# Fitting a minibinder to the helical face of an LprI-like protein

The surface covered by this binder was mostly helical, with a cluster of arginines at one end, mixed acids and lysines across the middle, and a patch of tyrosine, proline and leucine at the other end. It belonged to the lysozyme inhibitor LprI-like N-terminal domain-containing protein from Agrobacterium bohemicum.

Target sequence: MMILALVCPAGAANAQGVCGDAANQRAINECYGTLYKQADSQLQATYDSLRKKLTPEAATRLRDAQRAWVAYKENWCALQSSTVENGSMYPSVLAQCLTQLTNEQLERLTYQNTCVEDVDCWPKR

Starting 91-residue minibinder: DDLDKLSPAELIQRVLDAARGPDIDDDDEDYEFMQLVEEILLGIAAGDLAKAAAKIRELQFNSKLFGKLSAESQATLTSIRVSLVRRVKAQ

A model of the two together, with the target as the first chain:
């Protein structure tokens, strides 16, 4: 069930349609920037929830891994988007790269946030 | 050295290099730092140099975050902001 009025939808197909219909490249760029902010906010909320459930030792290890992942994400997407740095789509390519990596990390943390009684579950308090 | 001549991708890389690795213990402050850095990157990529410069100034005013950076990183970010402001005024 999608809560349209209170939470911006995060579906990739909806995001592609919304930004693909924008009037010009500046509007497309702003749209993809907004979609990144939404994905980033969702990841942060999931990370915060998971850290509170984990044992102190596991929470510390997750924090370290997440900080390394943030550095990886930023450097990777700076490199990946650099090939179009002279084009008007540069901010869209950068934002889409950031969004893709953020959604992949969100999937990993969401699994652990809801994980119960599986060998793969991280230690919880 | 000649920040006024860097391409957008080169500026973004200099920002990332300067912003590398402050040890921010507070999770909310660490997240805020990441958000400010990424807003600088997106502003540069968009050619919205005034927005990028404003985000660096916002970071500078946050003494808790800015103070965790090395003196070299602080100087580099300040010089980048000066370069961005010069580019904006030249337009």
């Amino acid at each position: 069930m999608m809560i349209l009025a209170l939470v911006c939808p995060a579906g990739a197909a909806n995001a592609q349609g919304v930004c693909g219909d924008a009037a010009n490249q500046r509007a497309i760029n702003e749209c993809y920037g907004t979609l990144y902010k939404q994905a980033d906010s969702q990841l942060q909320a999931t990370y915060d929830s998971l850290r509170k459930k984990l044992t102190p030792e596991a929470a510390t290890r997750l924090r370290d891994a997440q900080r390394a992942w943030v550095a990886y994400k930023e450097n990777w997407c700076a490199l990946q988007s650099s090939t179009v740095e002279n084009g008007s789509m540069y901010p869209s390519v950068l934002a889409q790269c950031l969004t893709q990596l953020t959604n992949e990390q969100l999937e990993r943390l969401t699994y652990q946030n809801t994980c119960v009684e599986d060998v793969d579950c991280w230690p919880k308090r | 050295d000649d920040l006024d001549k860097l391409s957008p991708a080169e500026l973004i890389q200099r920002v990332l290099d300067a912003a590398r690795g402050p040890d921010i213990d507070d999770d909310d402050e660490d997240y805020e730092f990441m958000q400010l850095v990424e807003e600088i990157l997106l502003g540069i990529a968009a050619g919205d140099l005034a927005k990028a410069a404003a985000k660096i100034r916002e970071l500078q005013f946050n003494s808790k975050l800015f103070g965790k950076l090395s003196a070299e990183s602080q100087a580099t970010l300040t010089s980048i902001r000066v370069s961005l402001v010069r580019r904006v005024k030249a337009q």

The binder met this surface with its first two helices and neighboring loops. Each candidate was made from the best design so far, called the parent sequence, and compared with it. All structures and binding outcomes here came from computation rather than experiment.

## L41G/L42F

The first candidate carried L41G/L42F in helix 2, and predicted binding was greatly diminished. Binder L42 had rested against target L94 and A95, while binder L41 only grazed target L94. The candidate could not be placed reliably on the target. Glycine may have destabilized the helix, or phenylalanine may have crowded the patch.

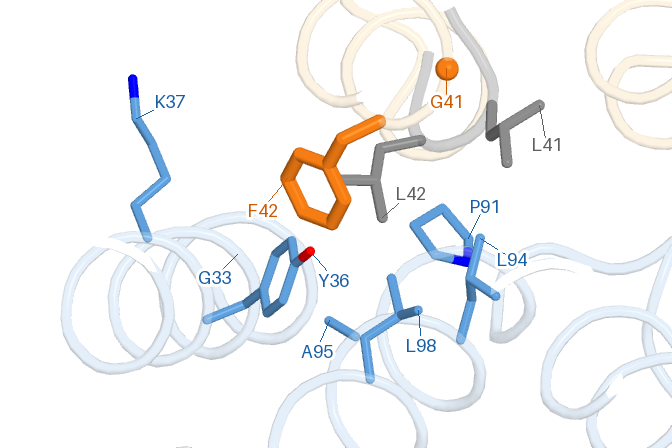
L41G/L42F near target L94 and A95, with old side chains in gray, new ones in orange and target residues in blue. The close-ups each come from a single predicted structure, whose polar contacts are dashed; the text counts only contacts that most of the models share.

## E38Q

With E38Q in helix 2, the binder fell far short of the parent sequence in modelled binding. Binder E38 had hydrogen-bonded to target Y36 and formed a salt bridge with target K73, despite lying near the target acids D40 and E74. Glutamine hydrogen-bonded to target Y36 and E74 but lost the bridge, suggesting that the charge was worth more than any repulsion it caused.

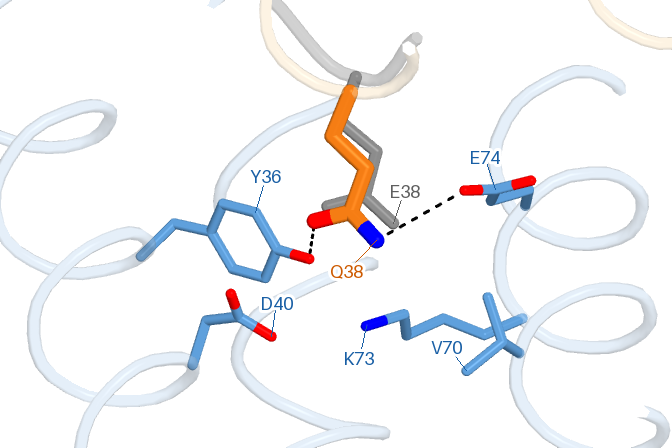
E38Q among target Y36, D40, K73 and E74.

## D23Q/D48Y

With the loop substitutions D23Q/D48Y included, the binder was predicted to track the parent sequence closely. Both aspartates had made only glancing contact. Binder Q23 now hydrogen-bonded to target R67, and binder Y48 to target E30. Such peripheral bonds may gain little over bonds to water, and neither substitution was kept.

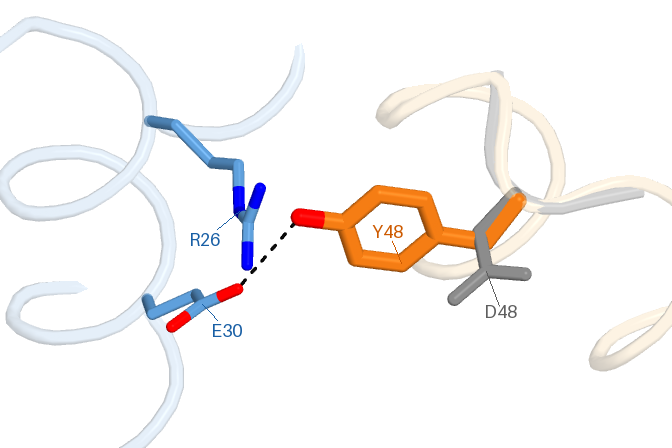
The binder's D48Y beside target R26 and E30.

## R20L

Making R20L, in the loop after helix 1, was expected to improve binding. The arginine had only brushed target N75, whereas leucine settled against target A71 and E74, plausibly a better nonpolar fit. Binder D23 also gained a salt bridge to target R63, and binder M34 reached target E74, although binder L16 and Y31 each lost an interaction. This candidate became the parent sequence.

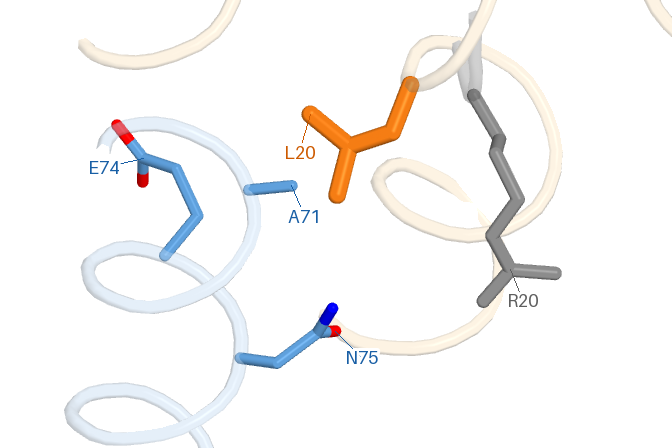
R20L alongside target A71, E74 and N75.

## I12V/L16W

Next came I12V/L16W in helix 1, which sharply reduced computed binding. Binder I12 had leaned on target Y90 and binder L16 on target E74, but no dependable complex emerged after the change. Valine's shorter reach or tryptophan's bulk could have been responsible.

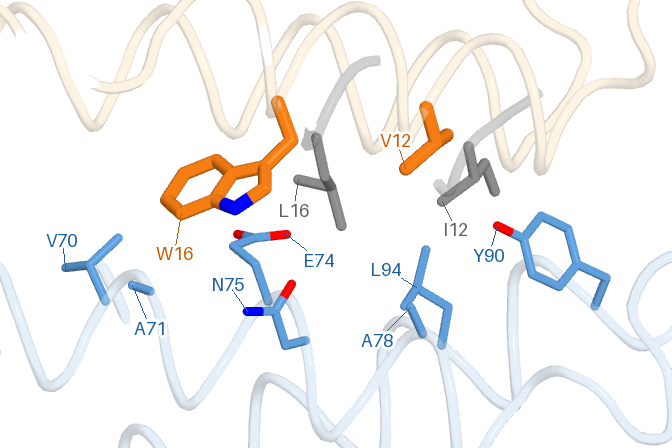
I12V/L16W with target E74, N75 and Y90.

## P8D

The candidate carrying P8D, at the start of helix 1, badly underperformed the parent sequence in predicted binding. Proline had lain against target Y90, and with aspartate the binder's placement became uncertain. Proline rings pair well with aromatic side chains, a role that a small charged group probably could not fill.

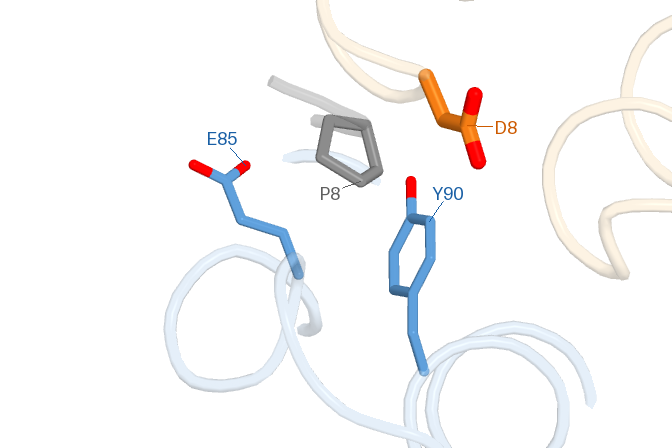
P8D near target E85 and Y90.

## L16E

With L16E in helix 1, the binder was expected to trail the parent sequence by a wide margin. Leucine had made close contact with target E74. The new model was too uncertain to interpret, but swapping a nonpolar group for an acid beside another acid plausibly introduced repulsion.

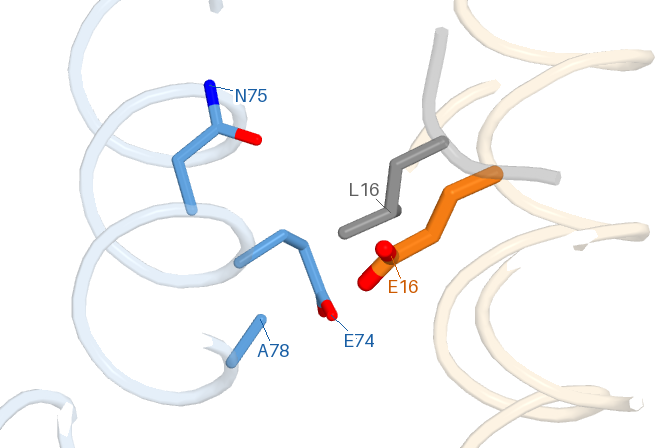
L16E facing target E74, N75 and A78.

## E38M

Introducing E38M in helix 2 was predicted to compromise binding severely. No convincing bound arrangement was found. Methionine has roughly glutamate's reach, but presumably could replace neither the salt bridge to target K73 nor the hydrogen bond to target Y36.

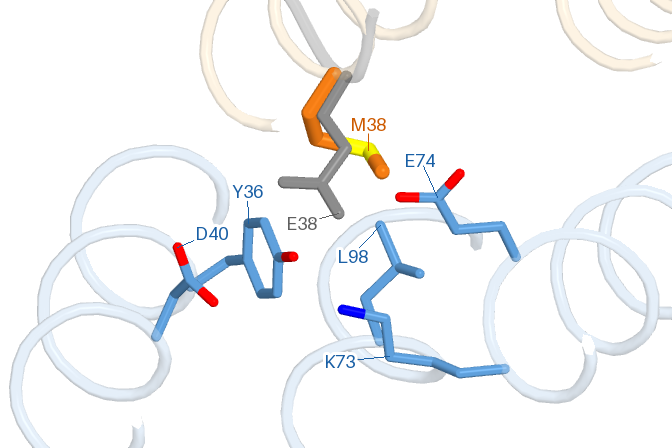
E38M with target Y36, K73 and E74.

## D27Q

This candidate carried D27Q, early in helix 2, and modelled binding was diminished. Aspartate had formed salt bridges with target R51 and R63. Glutamine stayed against target Y47 and added a hydrogen bond to it, while the backbone of binder G21 bonded to target R67. These neutral interactions apparently did not repay the lost charge pairing.

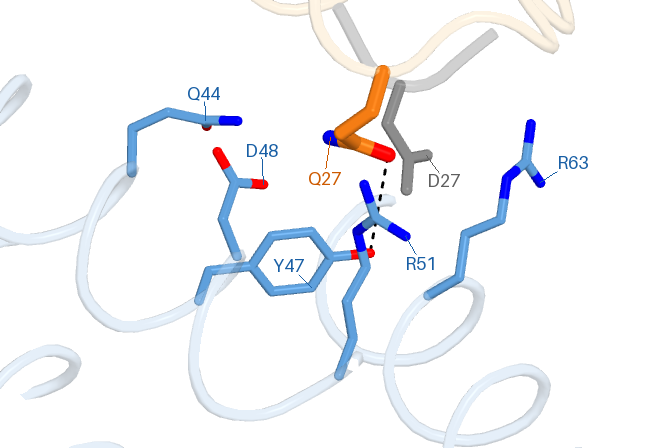
D27Q among target Y47, R51 and R63.

## E38L

Carrying E38L in helix 2, the binder fell far below the parent sequence in computed binding. It had no trustworthy position on the target. Like glutamine and methionine, leucine removed the charge that had paired with target K73, the simplest explanation for all three results.

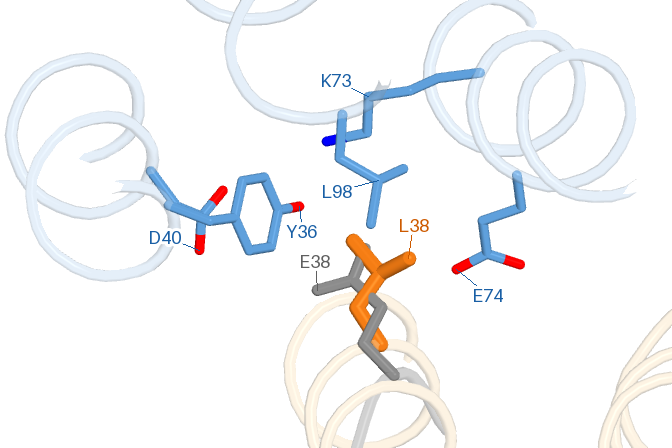
E38L beside target Y36, K73 and E74.

## L20M/E39R

With L20M/E39R included, the binder was predicted to do far worse than the parent sequence. Binder L20 had contacted target A71 and E74 from its loop, and binder E39 in helix 2 had formed a salt bridge with target K37. Arginine would be expected to repel that lysine, but the complex was poorly defined, and methionine may have contributed too.

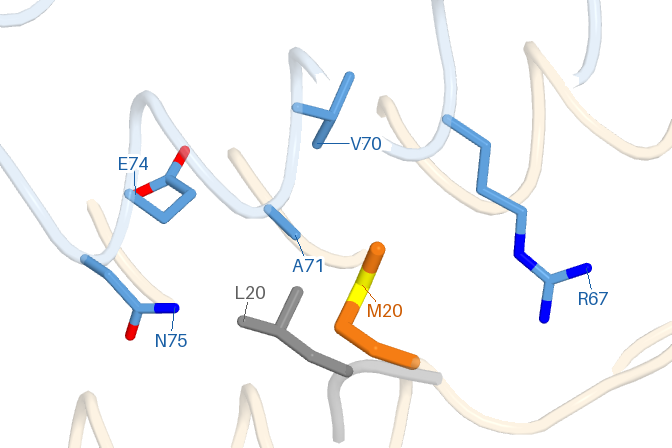
L20M near target A71, E74 and N75.

## L42Y

Making L42Y in helix 2 was expected to weaken binding greatly. Leucine had sat against target L94, whereas tyrosine touched target G33, Y36, K37, A95 and L98. The binder shifted, and its P8 and A9 lost contacts with target Y90, S82 and E85. Despite new interactions early in helix 2, the larger ring seemed to fit only at the expense of helix 1.

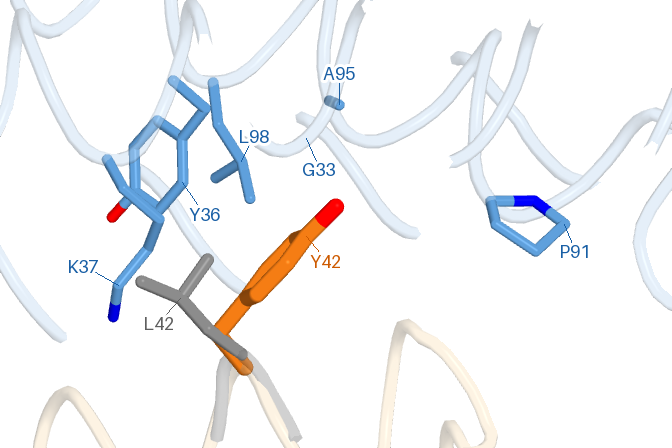
L42Y among target Y36, K37, A95 and L98, with the old binder laid onto the new pose.

## P8K

Here the substitution was P8K in helix 1, and predicted binding dropped steeply. Lysine still touched target Y90, as proline had, but the binder moved. Binder I12 left target Y90, and binder A9 lost its contact with target S82 and its backbone bond to target E85. Gains elsewhere apparently did not compensate, suggesting that proline helped seat this whole end of the helix.

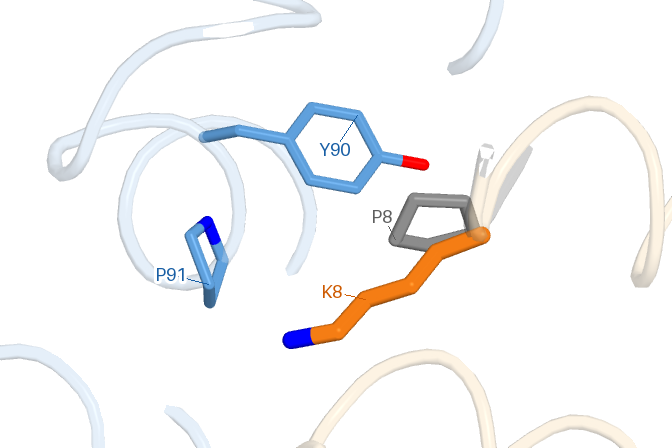
P8K beside target Y90 and P91, with the old binder superimposed on the new pose.

## D30Y/M34R

The candidate carrying D30Y/M34R in helix 2 outperformed the parent sequence in modelled binding. At binder position 30, a salt bridge to target R67 gave way to tyrosine lying against that arginine. Binder R34 preserved methionine's contact with target V70 and formed a salt bridge with target E74, as suits a long side chain with a charged tip.

The loop contacts changed too: binder I24 and D25 replaced P22 in making backbone bonds to target R67, and binder L20 lost its packing against the target. Either substitution, or both, could have supplied the gain. They were carried forward with R20L as the new parent sequence.

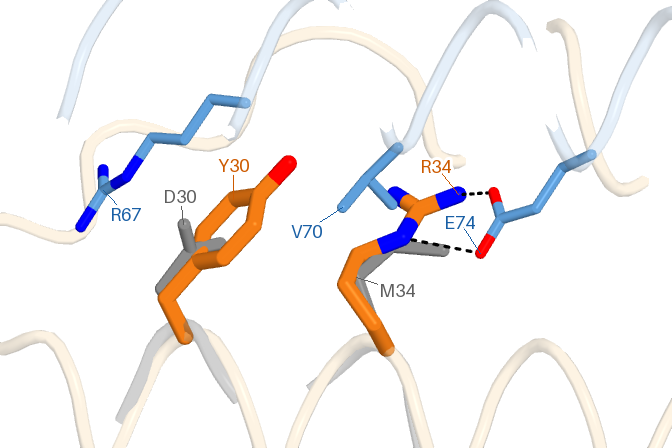
D30Y/M34R with target R67, V70 and E74.

## D25E

With D25E in the loop before helix 2, the binder was expected to stay level with the parent sequence. Either acid formed a salt bridge with target R63 and a backbone hydrogen bond to target R67, so the extra length seemed unimportant. Aspartate was retained.

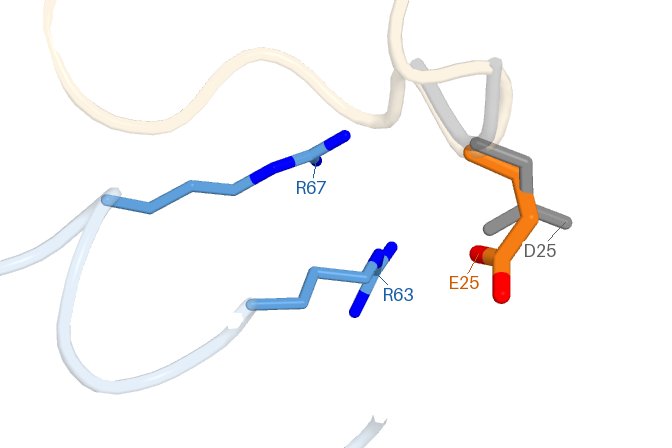
D25E next to target R63 and R67.

## Y31Q

Introducing Y31Q in helix 2 left predicted binding essentially untouched. Tyrosine had contacted target D40 and Q44, hydrogen-bonding to the former. Glutamine bonded to target Q44 instead, and binder Q35 picked up target D40, while binder D25 lost its backbone bond. The exchanges may have balanced out, and tyrosine stayed.

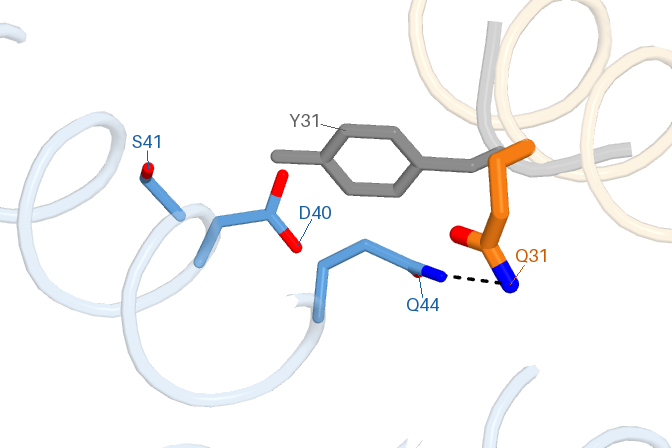
Y31Q facing target D40, S41 and Q44.

## Q13A/D27S

This candidate combined Q13A/D27S, one in each contacting helix, and computed binding was reduced. Alanine gave up binder Q13's hydrogen bond to target N75. Serine only skimmed the surface where binder D27 had hydrogen-bonded to target Y47 and bridged to target R51 and R67. The lost charge echoed D27Q, though its cost could not be separated from that of Q13A.

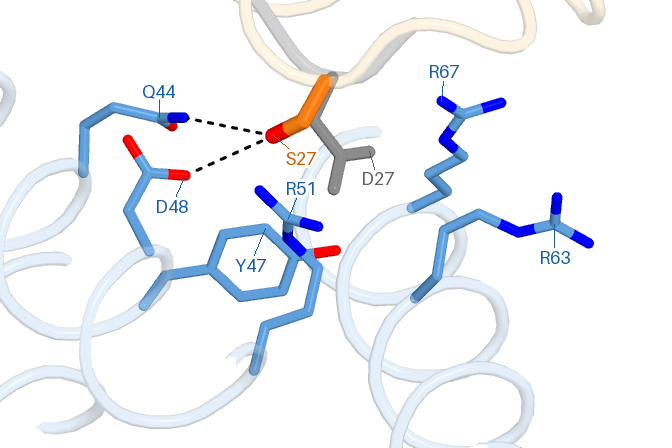
D27S among target Y47, R51 and R67.

## A9E/L16E

Carrying A9E/L16E in helix 1, the binder lagged far behind the parent sequence in predicted binding. Binder E9 kept alanine's contact with target S82 but lost the packing and backbone bond to target E85. Binder E16 hardly reached target E74 and N75, where leucine had nestled, and binder Q13 lost its hydrogen bond. Both new acids were probably repelled by target glutamates. Because L16E alone had been very costly in an earlier parent sequence, the effect of A9E remained unclear.

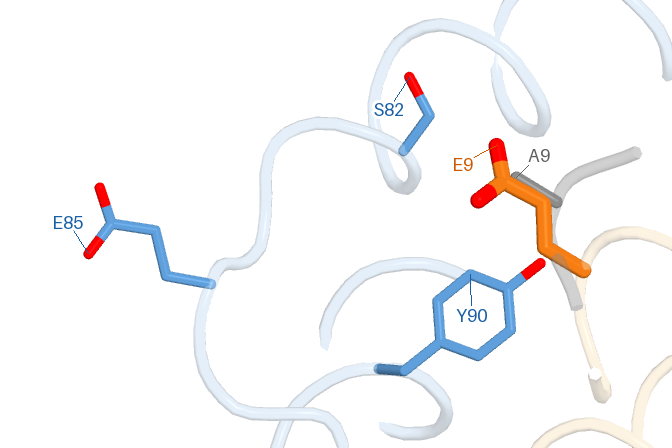
A9E near target S82, E85 and Y90.

## The resulting design: R20L/D30Y/M34R

The best design overall carried R20L/D30Y/M34R. It had a confidently modelled interface and was predicted to bind far better than the starting design.

Final sequence: DDLDKLSPAELIQRVLDAALGPDIDDDDEYYEFRQLVEEILLGIAAGDLAKAAAKIRELQFNSKLFGKLSAESQATLTSIRVSLVRRVKAQ

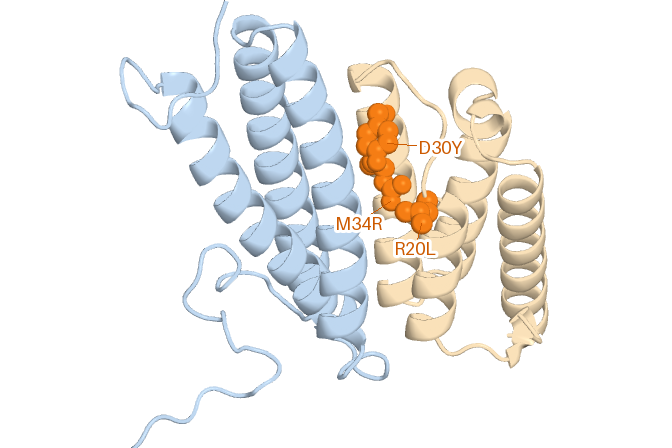
The whole final complex, with the target in pale blue, the binder in pale orange and the R20L/D30Y/M34R side chains as orange spheres.

## What this target wanted from a binder

The predictions favored binder acids paired with the target's basic residues. The clearest case was binder E38 beside target K73 and Y36, where every neutral replacement tried did far worse. Binder D27, facing the arginine cluster, showed a milder preference for keeping its charge.

Around target Y90 and L94, the models favored compact nonpolar side chains: proline at binder position 8 and leucine at 42. Binder A9 and I12 sat in the same region, though neither was changed alone. Near target E74, leucine was preferred over glutamate at binder position 16. Leucine also improved on arginine at binder position 20, although its contacts did not last. Binder Y30 and R34 were favored as a pair, offering an aromatic ring to target R67 and a positive charge to target E74.

Binder positions 23, 25, 31 and 48 tolerated the substitutions tried without a predicted gain. The changes to avoid, by these predictions, were neutralizing binder E38 or D27, placing a charge at position 8 or an acid at 16, and putting an aromatic ring at 42, where extra local contacts came with losses elsewhere in the interface.